Mutating a Helical Minibinder Against a DoxX Family Membrane Protein

The target is a DoxX family membrane protein from Mycobacteriales, or possibly one domain of it: MLSRLSPRQLARALAGMLLTIGTLHFVAPKPFDEIIPEEIPADPRMLTYASGVAEVALGVGLLVPATRKPSAALAAALFVAVYPANINMVRLWWHKPAIYKAIALGRLPLQFPMIAAAIKVFRAS

The starting design is a 73-residue minibinder: QEEPEEKMMLMQRIADLGAELVLVLALGDDDDDGDDGDDDEEEKEQIAFLAFINRFQLMSMVIQYAVIQEEEQ

Predicted structure:
Amino acid sequence: MLSRLSPRQLARALAGMLLTIGTLHFVAPKPFDEIIPEEIPADPRMLTYASGVAEVALGVGLLVPATRKPSAALAAALFVAVYPANINMVRLWWHKPAIYKAIALGRLPLQFPMIAAAIKVFRAS
Amino acid sequence: QEEPEEKMMLMQRIADLGAELVLVLALGDDDDDGDDGDDDEEEKEQIAFLAFINRFQLMSMVIQYAVIQEEEQ
């Protein structure tokens, strides 16, 4: 079953997402700080800012054809790397009313289409 | 106390701008197309799905911020 996605359009969509979410790391870092697992022995705020820089840089890299392929590979890796934080959000919110649990749980499956999209851009670039 | 509400409004404005940015960047390149309408429909559905994912994540971040502010009170 072959998908006939335009790699340029997909890369630009991912770039828009990364630029937007990456910017939010600096505007409102607290939501990102909160979900970083306590098991990670690093300052949550520094991890938030570092991932924000990475996301913005990768978003820009996806817009530039010359850097699109390596940026897509690194974006896929980034999406995998942040998955533990999304799992941790479910853990932290497990005792909250159902609507909050549904939001946390909803984030988990949505990560896979993001990873798949980044891999498609990588292979087509 | 006014600062948290202003921050949430700013986050919502960034979310709205980001959602538009995703659509503009992804669909703006279609002016160059002369080939095939069938692939365009599938591509538009996948781009709409990514745009939905983007909006969900942004909504989640706004709600996360609100929860943090409630707990800090």
């Amino acid at each position: 079953m072959l998908s006939r996605l335009s790699p340029r359009q997909l890369a630009r969509a991912l770039a828009g997402m990364l630029l937007t979410i990456g910017t939010l790391h600096f505007v409102a870092p607290k939501p990102f700080d909160e979900i970083i697992p306590e098991e990670i022995p690093a300052d949550p705020r520094m991890l938030t800012y570092a991932s924000g820089v990475a996301e913005v840089a990768l978003g820009v890299g996806l817009l530039v054809p010359a850097t699109r392929k390596p940026s897509a590979a690194l974006a896929a890796a980034l999406f995998v790397a942040v998955y533990p934080a999304n799992i941790n959000m479910v853990r932290l919110w497990w005792h909250k009313p159902a609507i909050y649990k549904a939001i946390a749980l909803g984030r988990l499956p949505l990560q896979f289409p993001m990873i798949a999209a980044a891999i498609k851009v990588f292979r087509a670039s | 106390q006014e600062e948290p509400e202003e921050k949430m409004m700013l986050m919502q404005r960034i979310a709205d701008l980001g959602a538009e940015l995703v659509l503009v960047l992804a669909l703006g390149d279609d002016d160059d197309d002369g080939d095939d309408g069938d692939d365009d429909e599938e591509e538009k559905e996948q781009i709409a799905f990514l745009a939905f994912i983007n909006r969900f994540q942004l909504m989640s971040m706004v709600i996360q911020y609100a929860v943090i502010q409630e707990e800090e009170q």

The binder lays two helices, joined by an acidic loop, against a mostly helical site. Its first helix follows the target from Gln9 to Ala28. Its second runs from target Leu5, across Met17, Leu110 and Pro113, to Pro31, Trp93 and Tyr100. All structures and binding outcomes here are computed, not measured. Each variant is made from the running best, initially the starting design, and compared with it. Mutations always refer to the binder.

E43I gives a predicted gain in binding. Near the start of the second helix, binder Glu43 rests against target Leu5, whereas isoleucine also reaches target Ser6 and Pro7. A branched hydrocarbon plausibly suits this largely nonpolar patch better than a carboxylate, which is costly to shield from water. Binder Ile47 and Leu50 also pick up contact with target Ala13. E43I is carried forward.

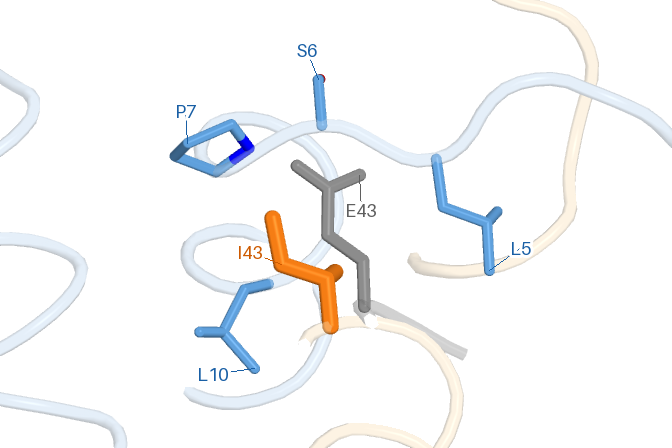
E43I beside target Leu5, Ser6, Pro7 and Leu10, with the old binder laid onto the new pose, the old side chain gray, the new one orange and target residues blue. Here and below, any dashes link polar atoms that lie close in one sampled model; the text follows the consensus of the predictions, so the two can differ.

M11V+L25N is a poorer predicted binder. Both positions lie in the first helix. Position 11 trades target Ala28 for Leu24, while position 25 stays against target Arg12. Asparagine may cover the hydrocarbon stem of that arginine less well than leucine, but its effect cannot be separated from that of the shorter side chain at 11.

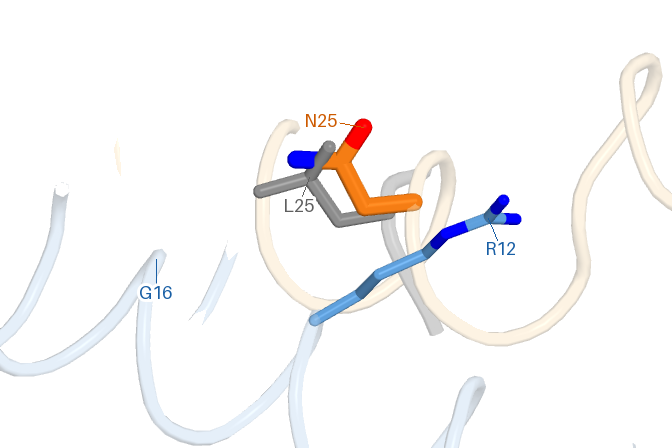
L25N with target Arg12 and Gly16.

D29T+Q64H is predicted to bind much more tightly. In the binder's loop, Asp29 has no stable partner, but threonine settles against target Arg8 and Arg12. In the second helix, binder His64 keeps the glutamine's hydrogen bond to the backbone of target Pro31 and its contact with Trp93, while giving up target Met89 and a hydrogen bond to Arg107. Binder Glu42 also switches its salt bridge from target Lys120 to Arg4. A flat ring may fit well beside proline and tryptophan, although either mutation could supply the gain. This variant becomes the running best.

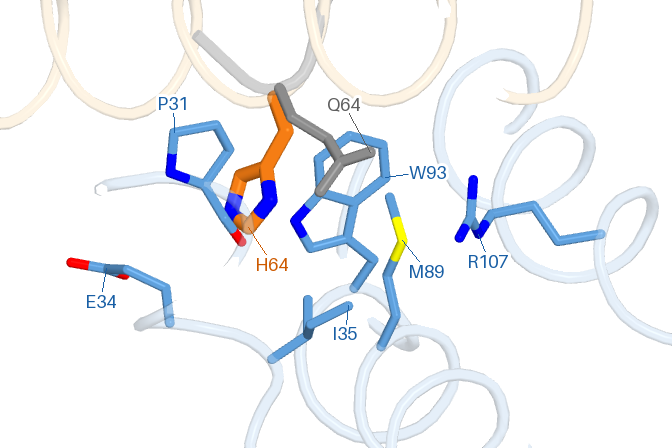
Q64H among target Pro31, Glu34, Ile35, Met89, Trp93 and Arg107.

F49M+S60F brings a large predicted loss. Either side chain at binder position 49 touches target Pro113. Farther along the second helix, binder Ser60 hydrogen-bonds to target Arg107, and phenylalanine replaces that bond with nonpolar contact alone, against target Ile103 and Arg107. The missing hydroxyl or added bulk may be responsible, as may removal of the ring at 49.

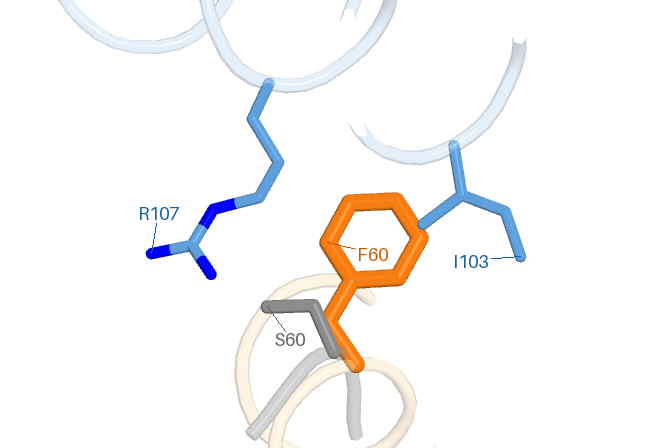
S60F with target Ile103 and Arg107.

D31S+I43L leaves predicted binding essentially unchanged. Loop position 31 has no lasting contact before or after, and leucine at 43 lies against target Arg4 and Leu5, just as isoleucine does in the running best. The two isomers appear interchangeable here, and neither mutation is kept.

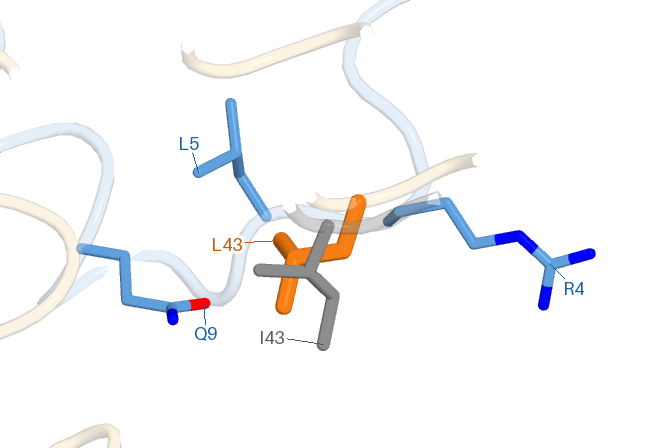
I43L with target Arg4, Leu5 and Gln9.

L10F+L25N+N54D+V67N underperforms by a wide margin in silico. Binder Phe10 still meets target Val27, and binder Asp54 retains both contact with target Met17 and a hydrogen bond to Thr20. The new asparagines, however, only graze surfaces that their predecessors cover: target Arg12 for position 25, and target Trp93 and Tyr100 for position 67. Thinner hydrophobic packing and a charge beside methionine are both plausible costs, though neither is isolated.

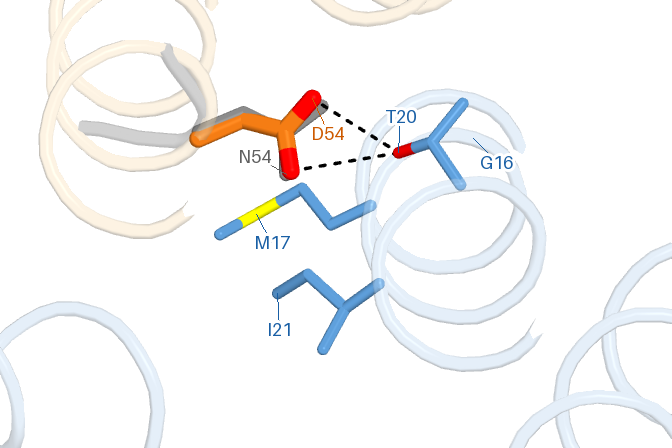
N54D with target Gly16, Met17, Thr20 and Ile21.

I47Y is predicted to bind much more weakly. Binder Ile47, in the second helix, touches target Leu5, and tyrosine keeps this contact while adding a hydrogen bond to target Gln9. Elsewhere, binder Gln46 loses its bond to the backbone of target Ser3, and binder Ile14 leaves target Leu24. The large ring may shift how the helices sit, so that a new local bond comes at a greater price elsewhere.

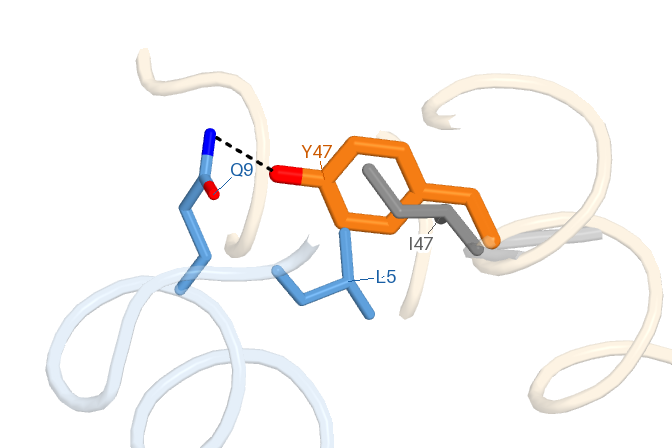
I47Y with target Leu5 and Gln9.

V22S produces a large predicted loss. From the first helix, binder Val22 covers target Ala13, Gly16 and Met17. Alanine and glycine leave a shallow hollow on a helix, a natural seat for a small hydrophobic side chain. Serine hydrogen-bonds to the backbone of target Met17 but no longer reaches Ala13, and binder Leu21 loses target Gly16. The polar bond apparently cannot replace the nonpolar fit.

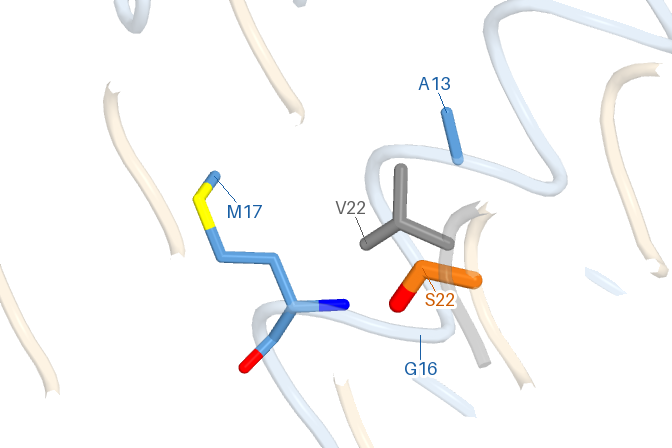
V22S with target Ala13, Gly16 and Met17.

V22L+Q46T+L58W+E72Y is a far poorer predicted binder. It cannot be placed reliably on the target, so only the old contacts are informative. Besides Val22 in its hollow, the binder gives up Gln46, which hydrogen-bonds to the backbone of target Ser3 and Arg4. Binder Leu58, against target Thr20, Ile21 and Leu24, is also replaced, as is binder Glu72, paired with target Lys30. Crowding at 22 and 58 or lost polar contacts could each contribute.

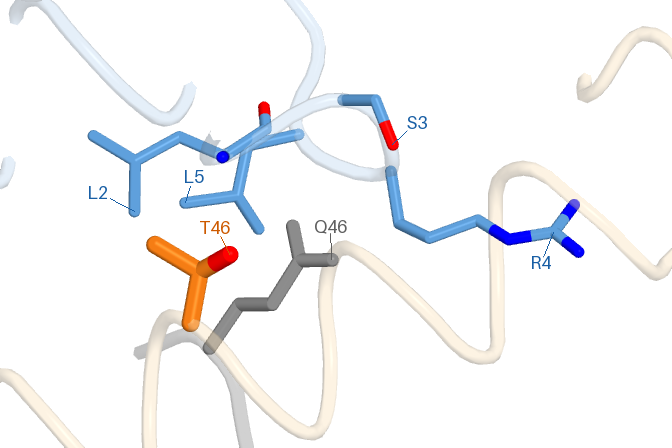
Q46T with target Leu2, Ser3, Arg4 and Leu5, the variant laid onto the earlier design's pose.

I43Y+E71M underperforms heavily in silico. Binder Tyr43 keeps target Leu5 but leaves Arg4 and hydrogen-bonds to Gln9, while neighboring binder Glu42 loses its salt bridge to that arginine. At the far end of the helix, methionine cannot replace the salt bridge from binder Glu71 to target Lys96. As at position 47, a tyrosine may unsettle the fit around the target's N-terminus, although the second mutation clouds the comparison.

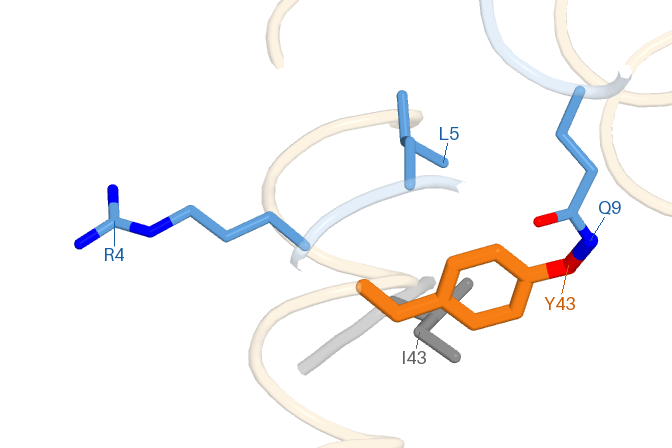
I43Y with target Arg4, Leu5 and Gln9.

With L21S+V22I, the predicted loss is large. Serine at 21 gives up the leucine's contact with target Gly16, and isoleucine at 22 retains target Met17 but not Ala13 or Gly16. The hollow may be too shallow for even one extra carbon, or binder Leu21 may be needed to seat this turn of the first helix.

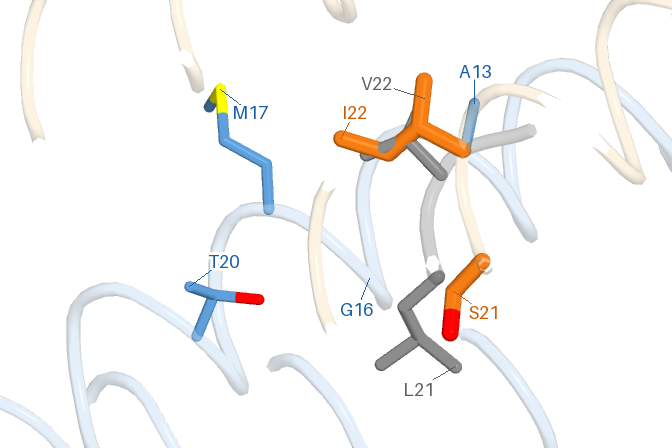
L21S+V22I with target Ala13, Gly16, Met17 and Thr20.

I63R is predicted to bind about as well as the running best. Late in the second helix, binder Ile63 contacts target Tyr100 and Ile103, while arginine contacts target Trp93 and Tyr100. Its long stem and flat charged group can both lie against aromatic rings, which may explain the tolerance. The mutation is not carried forward.

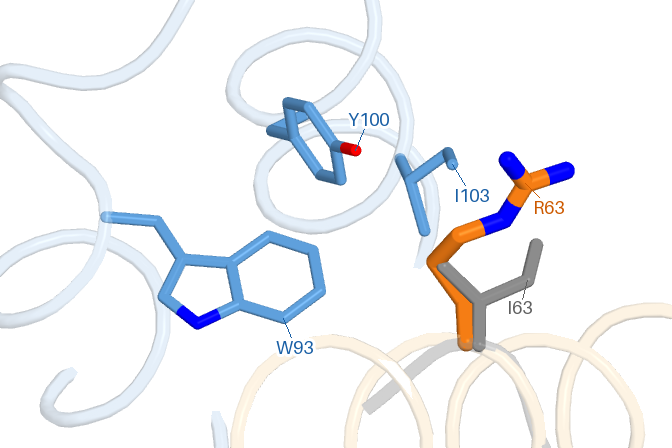
I63R with target Trp93, Tyr100 and Ile103.

N54T is predicted to bind more weakly. Midway along the second helix, binder Asn54 touches target Met17 and hydrogen-bonds to Thr20. Threonine keeps only the methionine contact, probably because its hydroxyl has a shorter reach than the amide. The distant salt bridge between binder Glu42 and target Arg4 also disappears, so the cost may not be wholly local.

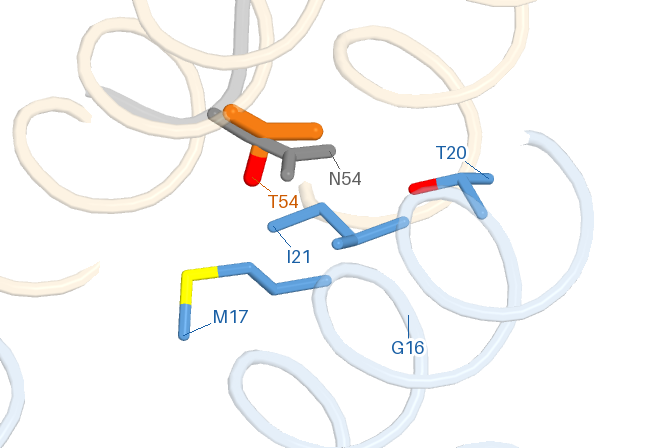
N54T with target Gly16, Met17, Thr20 and Ile21.

D36L+D39W+E42I+E71D makes no clear difference in silico. Loop position 36 remains without a regular partner. Binder positions 39 and 42 lose their salt bridges to target Arg4, although binder Ile42 still leans on it, and the shorter binder Asp71 scarcely reaches target Lys96. Binder Asp40 now pairs with target Arg4, suggesting that neighboring acids can stand in for one another. The running best is retained.

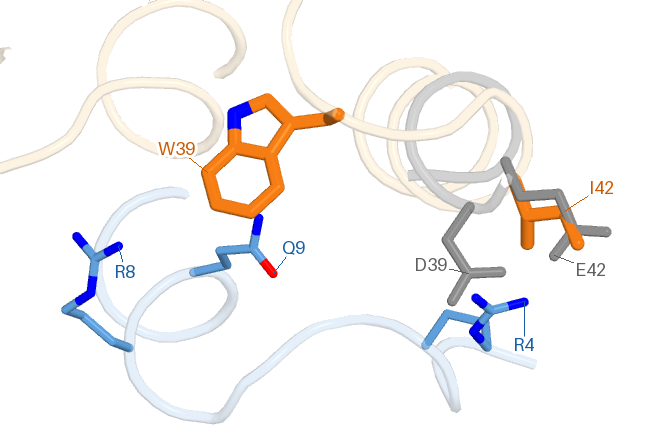
D39W+E42I with target Arg4, Arg8 and Gln9.

L25H+I43M is a much poorer predicted binder. Binder His25 still touches target Arg12, but the backbone hydrogen bond from this position is gone. Binder Met43 only brushes target Arg4, Leu5 and Gln9, where isoleucine sits against the first two. Binder Val22 also loses target Met17, and binder His64 its bond to target Pro31. Either mutation might cause this widespread loosening.

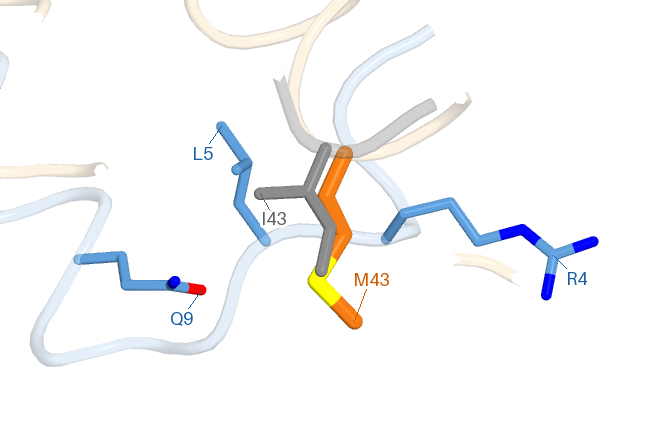
I43M with target Arg4, Leu5 and Gln9.

I53D causes a large predicted loss. Binder Ile53, at the center of the second helix, sits in a hydrophobic cluster of target Met17, Leu110, Pro113 and Met114. Aspartate loses the proline but stays among the others. This probably strips water from a carboxylate without offering it a polar partner.

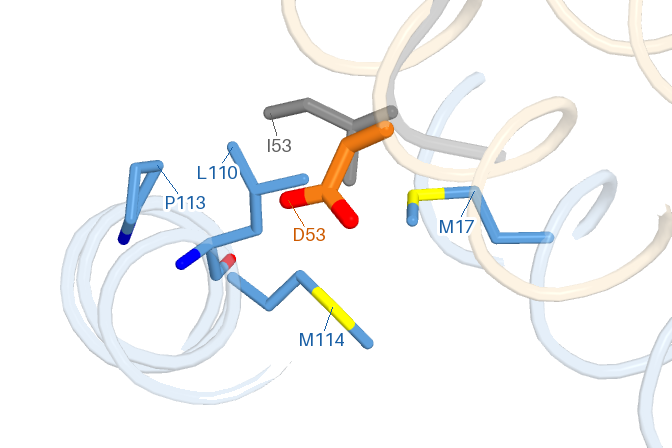
I53D with target Met17, Leu110, Pro113 and Met114.

E2Q+I47A+F56Y+S60T outperforms the running best in silico. Binder position 2 has no persistent contact either way, and binder Ala47 largely withdraws from target Leu5. Binder Tyr56 preserves the phenylalanine's contacts with target Ile103, Gly106, Arg107 and Leu110, adding a hydrogen bond to the backbone of Ile103. Binder Thr60 loses the serine's hydrogen bond to target Arg107 but stays against it and also reaches target Met89 and Ile103. These small additions, a hydroxyl and a methyl group, plausibly refine the existing fit, though no one mutation can be credited. All four are kept.

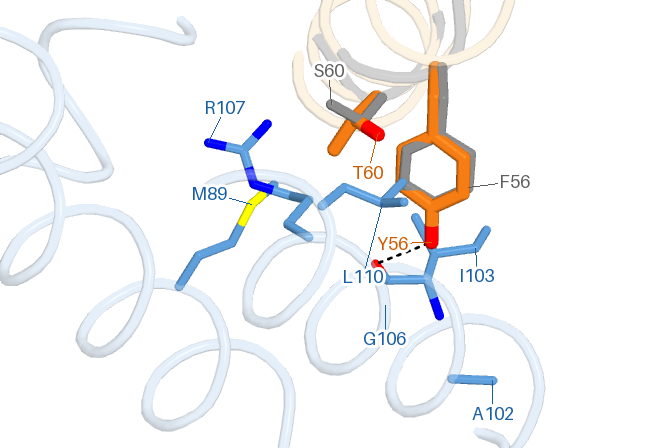
F56Y+S60T with target Met89, Ala102, Ile103, Gly106, Arg107 and Leu110.

The best design overall carries E2Q+D29T+E43I+I47A+F56Y+S60T+Q64H and is a far better predicted binder than the start, with a confidently modelled interface: QQEPEEKMMLMQRIADLGAELVLVLALGTDDDDGDDGDDDEEIKEQAAFLAFINRYQLMTMVIHYAVIQEEEQ

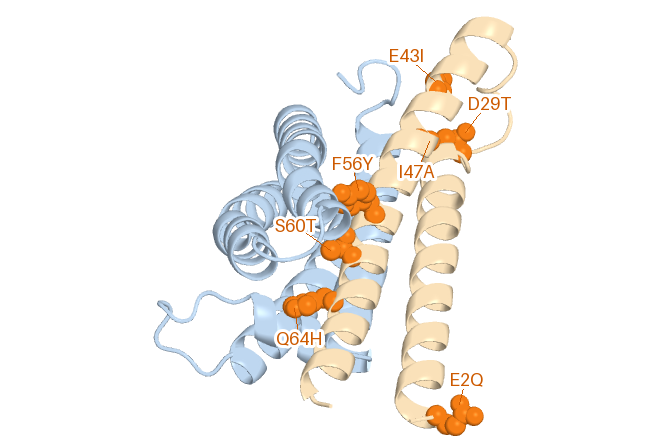
The whole final complex, with the target pale blue, the binder pale orange and side chains that differ from the start as orange spheres.

Against this target, the predictions favor a closely fitted nonpolar center. The clearest evidence supports binder Val22 in the hollow at target Ala13, Gly16 and Met17, and binder Ile53 in the cluster around target Leu110 and Pro113. Beside them, binder Asn54 offers a neutral amide that reaches target Thr20. Leucines at binder positions 21, 25 and 58 also appear worth preserving, though they are changed only in combinations.

Toward the target's N-terminus, the predictions favor isoleucine or leucine at binder position 43, in designs that also have Gln46 bonding to the target backbone and an acid near target Arg4. Farther along the binder, they favor Tyr56, a small hydroxyl-bearing residue at 60 and His64, with Thr29 in the loop, all on the evidence of grouped mutations. Binder position 63 accepts isoleucine or arginine, and some peripheral salt bridges seem replaceable.

The predictions disfavor serine at binder position 22, aspartate at 53, threonine at 54 and tyrosine at 47, and less certainly aromatic rings at 43 and 60. An added hydrogen bond is expected to help only when the surrounding packing survives.